Acidic loops surrounding a patch of aromatic and aliphatic side chains pose a mixed problem: a binder must cover nonpolar surface while accommodating carboxylates and backbone groups that would otherwise bond with water. This site belongs to a DUF3785 domain-containing protein from Eubacteriales, and the binder is a nanobody. Every structure and binding outcome described here comes from computational prediction, not measurement.

Target sequence: MNYTFIHENKEYVLSNDNCEGLFFEDENEITGLSFDIILEALNNSNDVNFSNEYYVGKCQCGEQEKINKSYRYLEYHFYIYTKNNTYVINTISKEYENTSFNKLFNLGKVDDSYIINVTVCPICGLYAIEVSQCTV

Starting nanobody: QVQLVESGGGLVQPGGSLRLSCAASGFTLRRYSMYWVRQAPGKGPEWLSHMRAGSDSAKYTDSVKGRFTISRDNAKNTLYLQMNSLKPDDTAVYYCVANRGFFSADEYWGQGTQVTVSS

Numbering is sequential along each chain, with no antibody scheme. Mutated positions are the binder's, and the residues they touch are the target's. The starting nanobody is the first lead.

## Mutant 1

Q: Binder R30 forms a salt bridge with target E29, R31 pairs with E27 and bonds to the F24–D26 backbone, and N99 grazes F23. What follows from R to S at position 30, R to N at 31 and N to A at 99?

A: The mutant scores far below the current lead, with no reliable placement on the target. Losing positive charge beside the acidic loop may contribute.

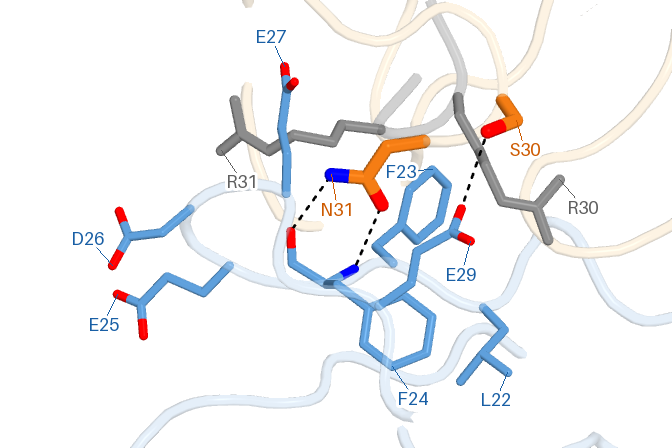
R to N at 31 and R to S at 30 (old side chains gray, new orange), with target E27 and E29 in blue. Each close-up shows one of several predicted models, with close polar atoms joined by dashes; the discussion ignores those that don't recur across predictions.

## Mutant 2

Q: In CDR3, G101 lightly touches target F23, G57 and K58, while F103 lies against F23, Y55, T119 and A128–E130. How do G to A at position 101 and F to L at 103 fare?

A: They are expected to hurt. A101 meets E20 and F23, but L103 misses T119 and I129, and binder F102 loses its backbone bond to G57. Leucine may fill this space less well than a ring.

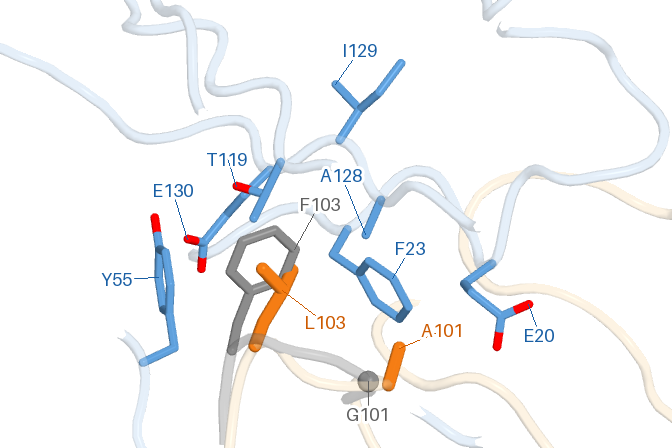
F to L at 103 and G to A at 101, with target E20, F23, Y55 and T119.

## Mutant 3

Q: Binder R100 contacts target F23, F24 and E130; F102 rests against C59, Y73, T119 and L126–A128; A105 meets V56. What about R to H at position 100, F to I at 102 and A to L at 105?

A: The modelled interface deteriorates sharply. No dependable arrangement emerges, so contacts cannot show which CDR3 mutation is responsible.

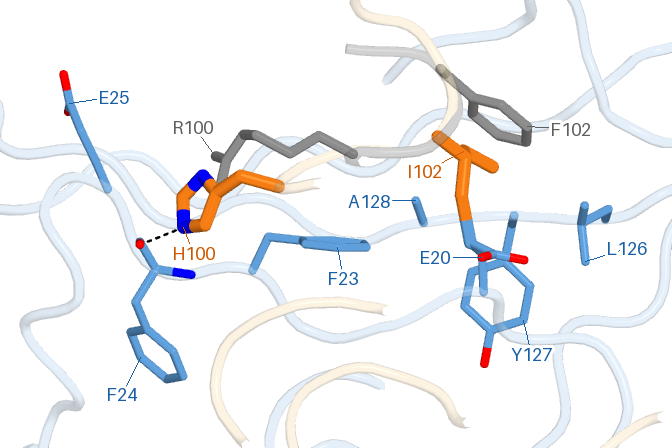
F to I at 102 and R to H at 100, with target F23, F24 and L126–A128.

## Mutant 4

Q: R52 in CDR2 donates hydrogen bonds to the target backbone at N16 and C19, and F102 covers the L126 patch. What happens with R to S at position 52 and F to M at 102?

A: The pair scores far below the current lead, and its docking is uncertain. Serine is probably too short to replace arginine's bonds, though methionine could also matter.

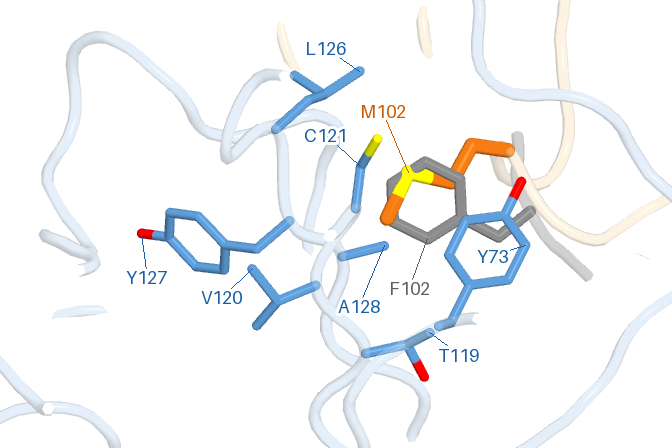
F to M at 102, with target Y73, T119 and L126.

## Mutant 5

Q: In CDR1, L29 has no lasting target contact, while S33 bonds to the E20 backbone and touches F23. Do L to V at position 29 and S to N at 33 help?

A: They are expected to hurt. N33 keeps serine's contacts and V29 still has none, but binder T28 and R31 lose polar links to the E27 side chain, and H50 its bond to E20. The loop may have shifted.

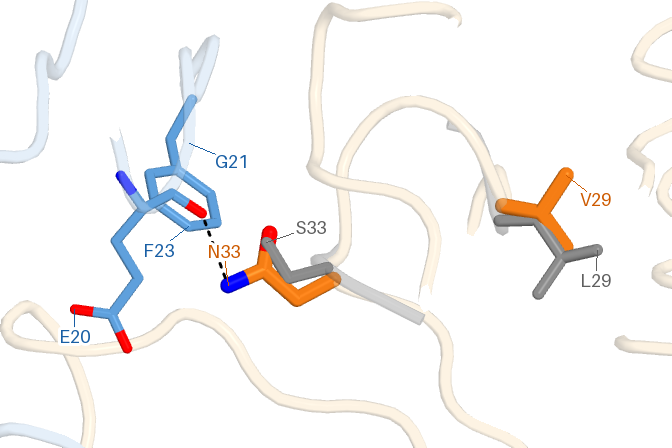
S to N at 33 and L to V at 29, with target E20, G21 and F23.

## Mutant 6

Q: Binder R30 pairs with target E29, G54 shares a backbone hydrogen bond with L22, and F102 meets L126. What comes of R to P at position 30, G to Q at 54 and F to L at 102?

A: The mutant scores far below the current lead and cannot be placed with confidence. Adding proline and removing glycine may restrict the loops unfavorably.

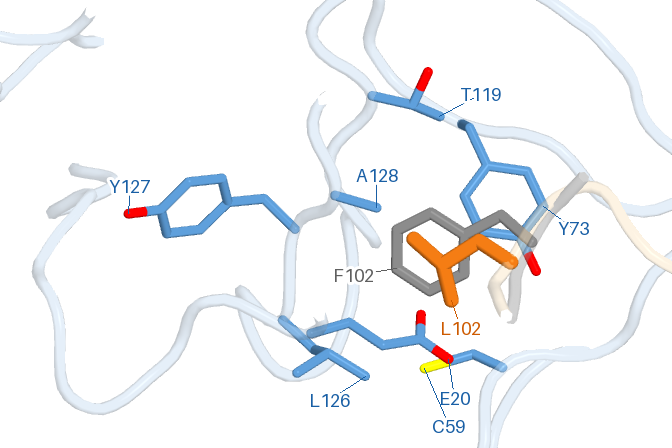
F to L at 102, with target C59, Y73 and L126.

## Mutant 7

Q: Binder Y35 skims target E20 and Q60, and F103 covers the surface around Y55 and T119. How do Y to F at position 35 and F to V at 103 compare?

A: The modelled interface deteriorates greatly, leaving no trustworthy geometry. Short, branched valine plausibly cannot span the surface that a ring covers.

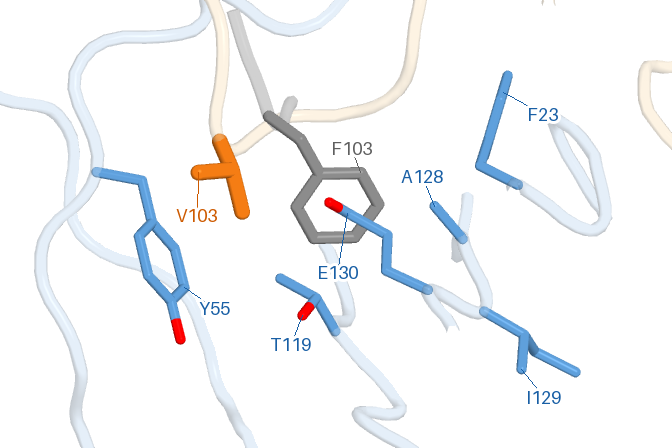
F to V at 103, with target Y55, T119 and E130.

## Mutant 8

Q: Binder T28 hydrogen-bonds to target E27, and F102 sits against Y73 and L126. What is the effect of T to S at position 28 and F to L at 102?

A: They are expected to hurt badly, and the binding mode is unresolved. Serine retains a hydroxyl, which casts suspicion on leucine without isolating it.

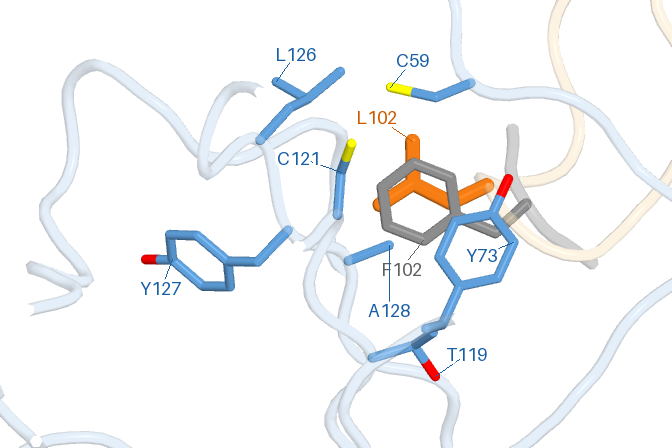
F to L at 102, with target Y73, C121 and L126.

## Mutant 9

Q: Binder S55 only brushes target F35, as G101 does F23, G57 and K58. What follows from S to F at position 55 and G to P at 101?

A: The modelled interface improves, and this mutant becomes the current lead. F55 settles against C19, G21 and F35, and P101 against E20 and F23. Added nonpolar burial, perhaps with a stiffer CDR3, seems to outweigh binder H50's lost contacts with E20.

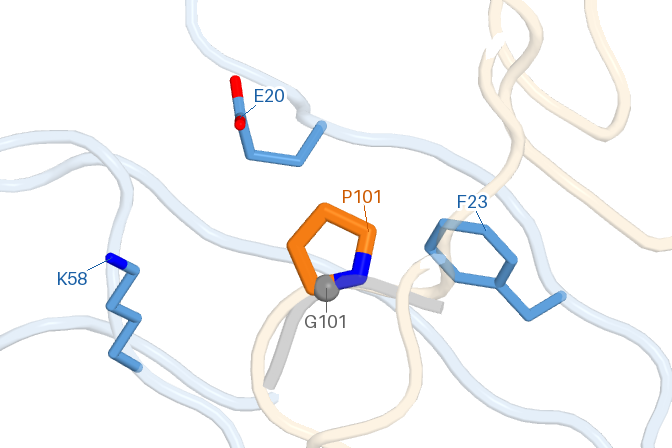
G to P at 101, with target E20, F23 and K58.

## Mutant 10

Q: Binder Y32 hardly reaches target F23, and G54 now just grazes L22. What do Y to W at position 32 and G to R at 54 bring?

A: The mutant scores far below the current lead. W32 adds little, while R54 contacts L22 and F24 and pairs with E29. Binder T28 and R31 lose hydrogen bonds to E27 and F24, suggesting that the added bulk disturbs CDR1.

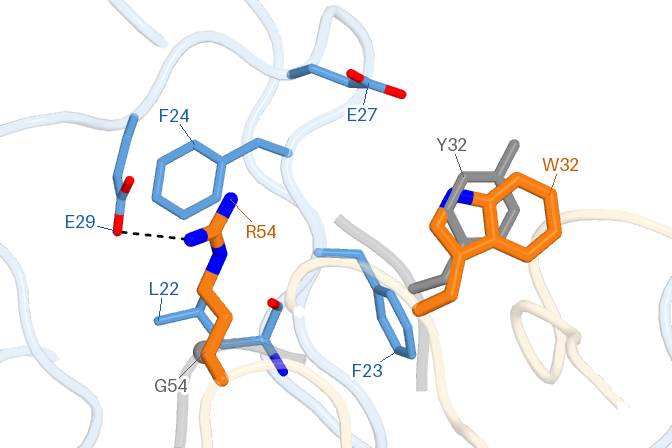
G to R at 54 and Y to W at 32, with target L22, F23, F24 and E29.

## Mutant 11

Q: Binder R30 pairs with target E29, R52 bonds to N16 and C19, and F55 covers C19, G21 and F35. How do R to E at position 30, R to Q at 52 and F to M at 55 fare?

A: Together they are expected to hurt greatly. E30 sits near the like-charged E29, Q52 loses N16, and M55 retains only F35. Repulsion and reduced contact probably combine.

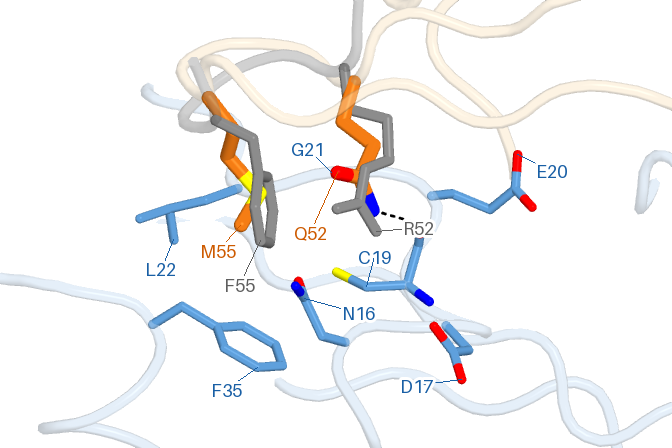
R to Q at 52 and F to M at 55, with target N16, C19 and F35.

## Mutant 12

Q: Binder Y32 skims target F23, S33 meets E20 and F23, and F102 occupies the L126 patch. What about Y to Q at position 32, S to R at 33 and F to Y at 102?

A: The modelled interface deteriorates severely, with no credible docked structure. Arginine may be too large for serine's place.

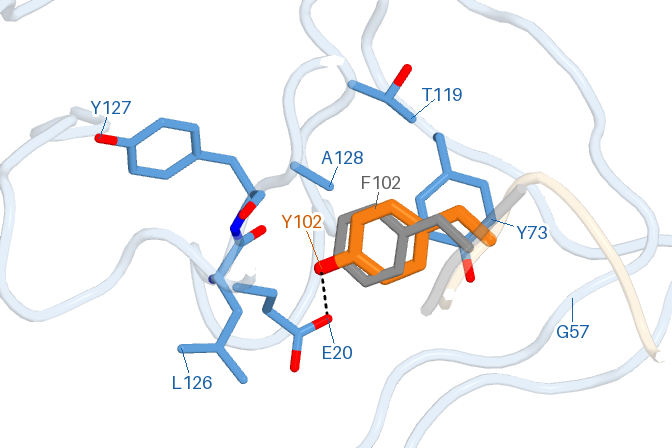
F to Y at 102, with target G57, Y73 and L126.

## Mutant 13

Q: With binder S33 still bonded to the E20 backbone and F102 against L126, what results from S to I at position 33 and F to V at 102?

A: This mutant scores far below the current lead, and its position is uncertain. Isoleucine's side chain cannot hydrogen-bond and valine has little reach; either could contribute.

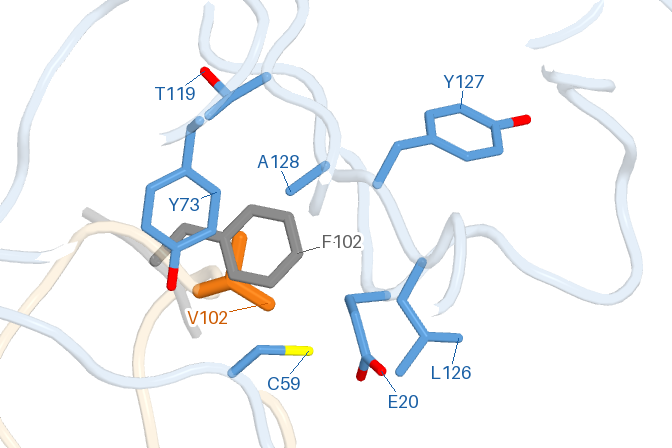
F to V at 102, with target E20, Y73 and L126.

## Mutant 14

Q: Binder R31 holds target E27 and the F24–D26 backbone, and P101 touches E20 and F23. What happens with R to Y at position 31 and P to A at 101?

A: The pair is expected to help, and both mutations enter the current lead. Y31 lies against F24 and E27, and A101 keeps F23. Binder R100 leaves F23 and F24 to pair with E25, and the F102 backbone bonds to E20. Aromatic packing and a rearranged CDR3 may compensate for R31's lost bonds.

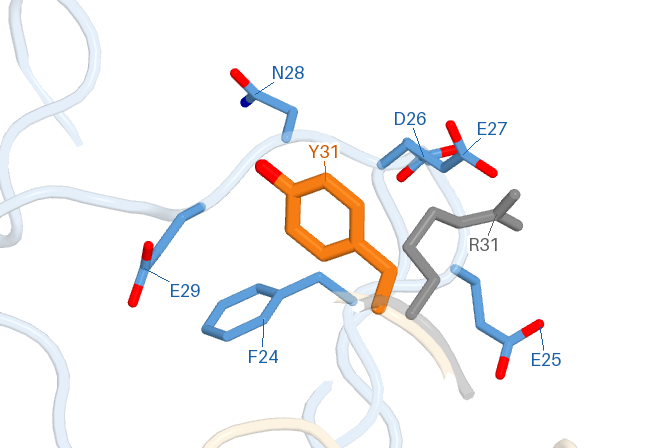
R to Y at 31, with target F24, E25 and E27.

## Mutant 15

Q: Binder T28 bonds to target E27, and R100 forms a salt bridge with E25. How do T to N at position 28 and R to L at 100 compare?

A: They score below the current lead. N28 bonds to E27 through its backbone, but L100 merely brushes E20 and F23. The missing charge pair is a likely cost.

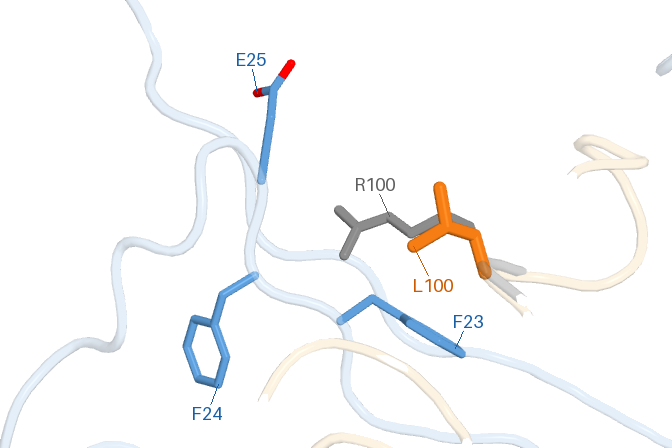
R to L at 100, with target F23, F24 and E25.

## Mutant 16

Q: Binder Y31 meets target F24 and E27, R52 bonds to N16 and C19, and G54 grazes L22. What follows from Y to F at position 31, R to K at 52 and G to S at 54?

A: The modelled interface deteriorates sharply, even though F31 adds E29, K52 adds the D17 backbone and S54 bonds to L22. Binder R100 loses its salt bridge to E25, but the contacts do not clearly explain so large a drop.

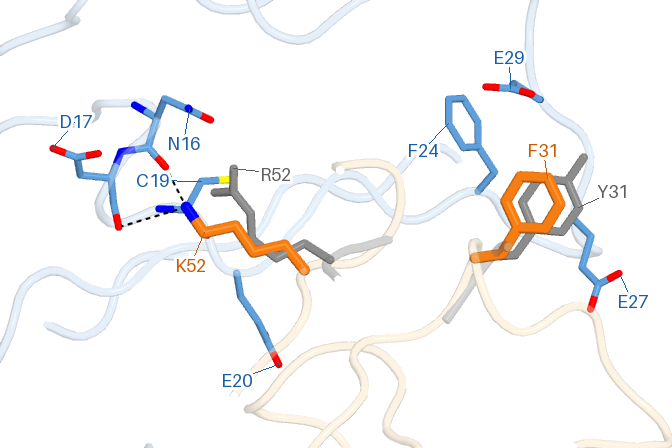
R to K at 52 and Y to F at 31, with target N16, C19, F24 and E27.

## Mutant 17

Q: Binder G54 skims target L22, while F102 now touches E20, C59, Y73, L126 and Y127. What do G to N at position 54 and F to I at 102 do?

A: They are expected to hurt greatly. N54 gains the L22 backbone and F24, but I102 keeps only E20, and the salt bridge from binder R100 to E25 breaks. Isoleucine seems to surrender packing without compensation, though N54 may share responsibility.

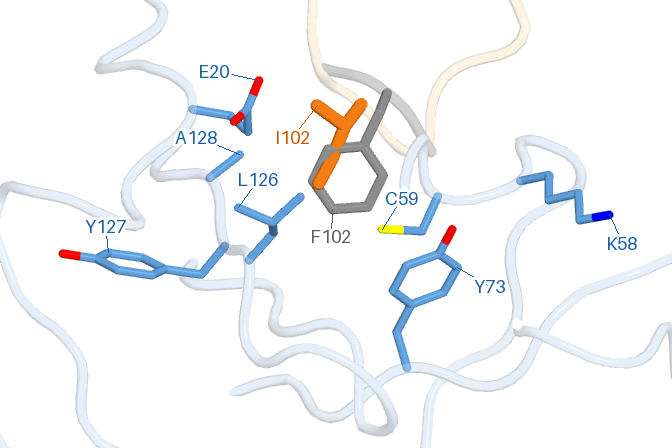
F to I at 102, with target E20, C59, Y73 and L126.

## Mutant 18

Q: Binder Y35 brushes target E20 and Q60, F102 spans E20 and the L126 patch, and F103 meets Y55, Y73, T119, A128 and E130. What comes of Y to S at position 35, F to Q at 102 and F to H at 103?

A: The mutant scores above the current lead and replaces it. S35 has no lasting contact. Q102 leaves the L126 patch and hydrogen-bonds to Q60's side chain and backbone, while H103 keeps most ring contacts and bonds to E130. These polar bonds may repay the lost packing, although no mutation is isolated.

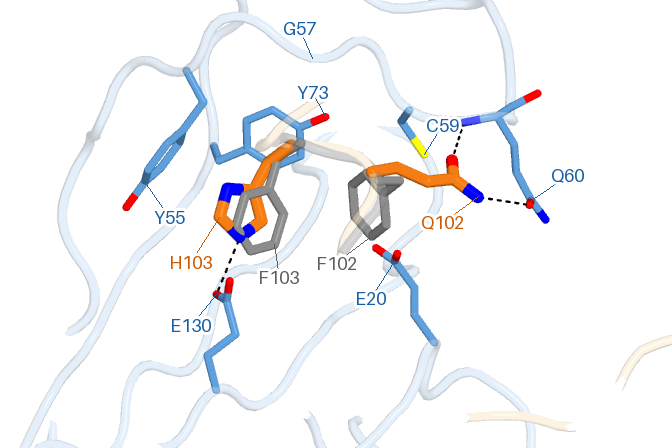
F to Q at 102 and F to H at 103, with target Y55, Q60 and E130.

## What this target wants

Mutant 18 is the best design overall, scoring far above the start with a confidently predicted interface. It carries Y31, S35, F55, A101, Q102 and H103.

Final sequence: QVQLVESGGGLVQPGGSLRLSCAASGFTLRYYSMSWVRQAPGKGPEWLSHMRAGFDSAKYTDSVKGRFTISRDNAKNTLYLQMNSLKPDDTAVYYCVANRAQHSADEYWGQGTQVTVSS

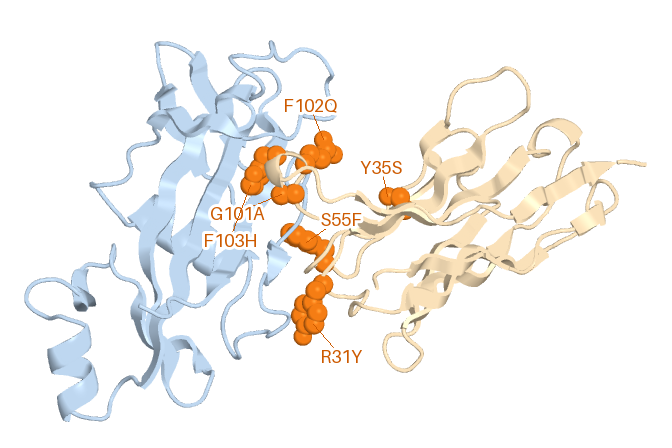
The final complex, with the target pale blue, the binder pale orange and side chains that differ from the start as orange spheres.

The predictions favor rings at binder positions 31, 55 and 103: tyrosine against target F24 and E27, phenylalanine against F35, and histidine against Y55 with a bond to E130. They retain arginine at 30 and 100 opposite target E29 and E25, and at 52 for the N16 and C19 backbone. Small binder residues S33, A53 and A101 surround target F23, while T28 bonds to E27. Position 102 accommodates phenylalanine for packing or, alongside S35 and H103, glutamine for bonds to target Q60.

The predictions disfavor aliphatic side chains at binder positions 102 and 103, larger residues at 33, a negative charge at 30, and every tested replacement of G54, even those that add contacts. Because the mutations always come in groups, each of these preferences remains an inference.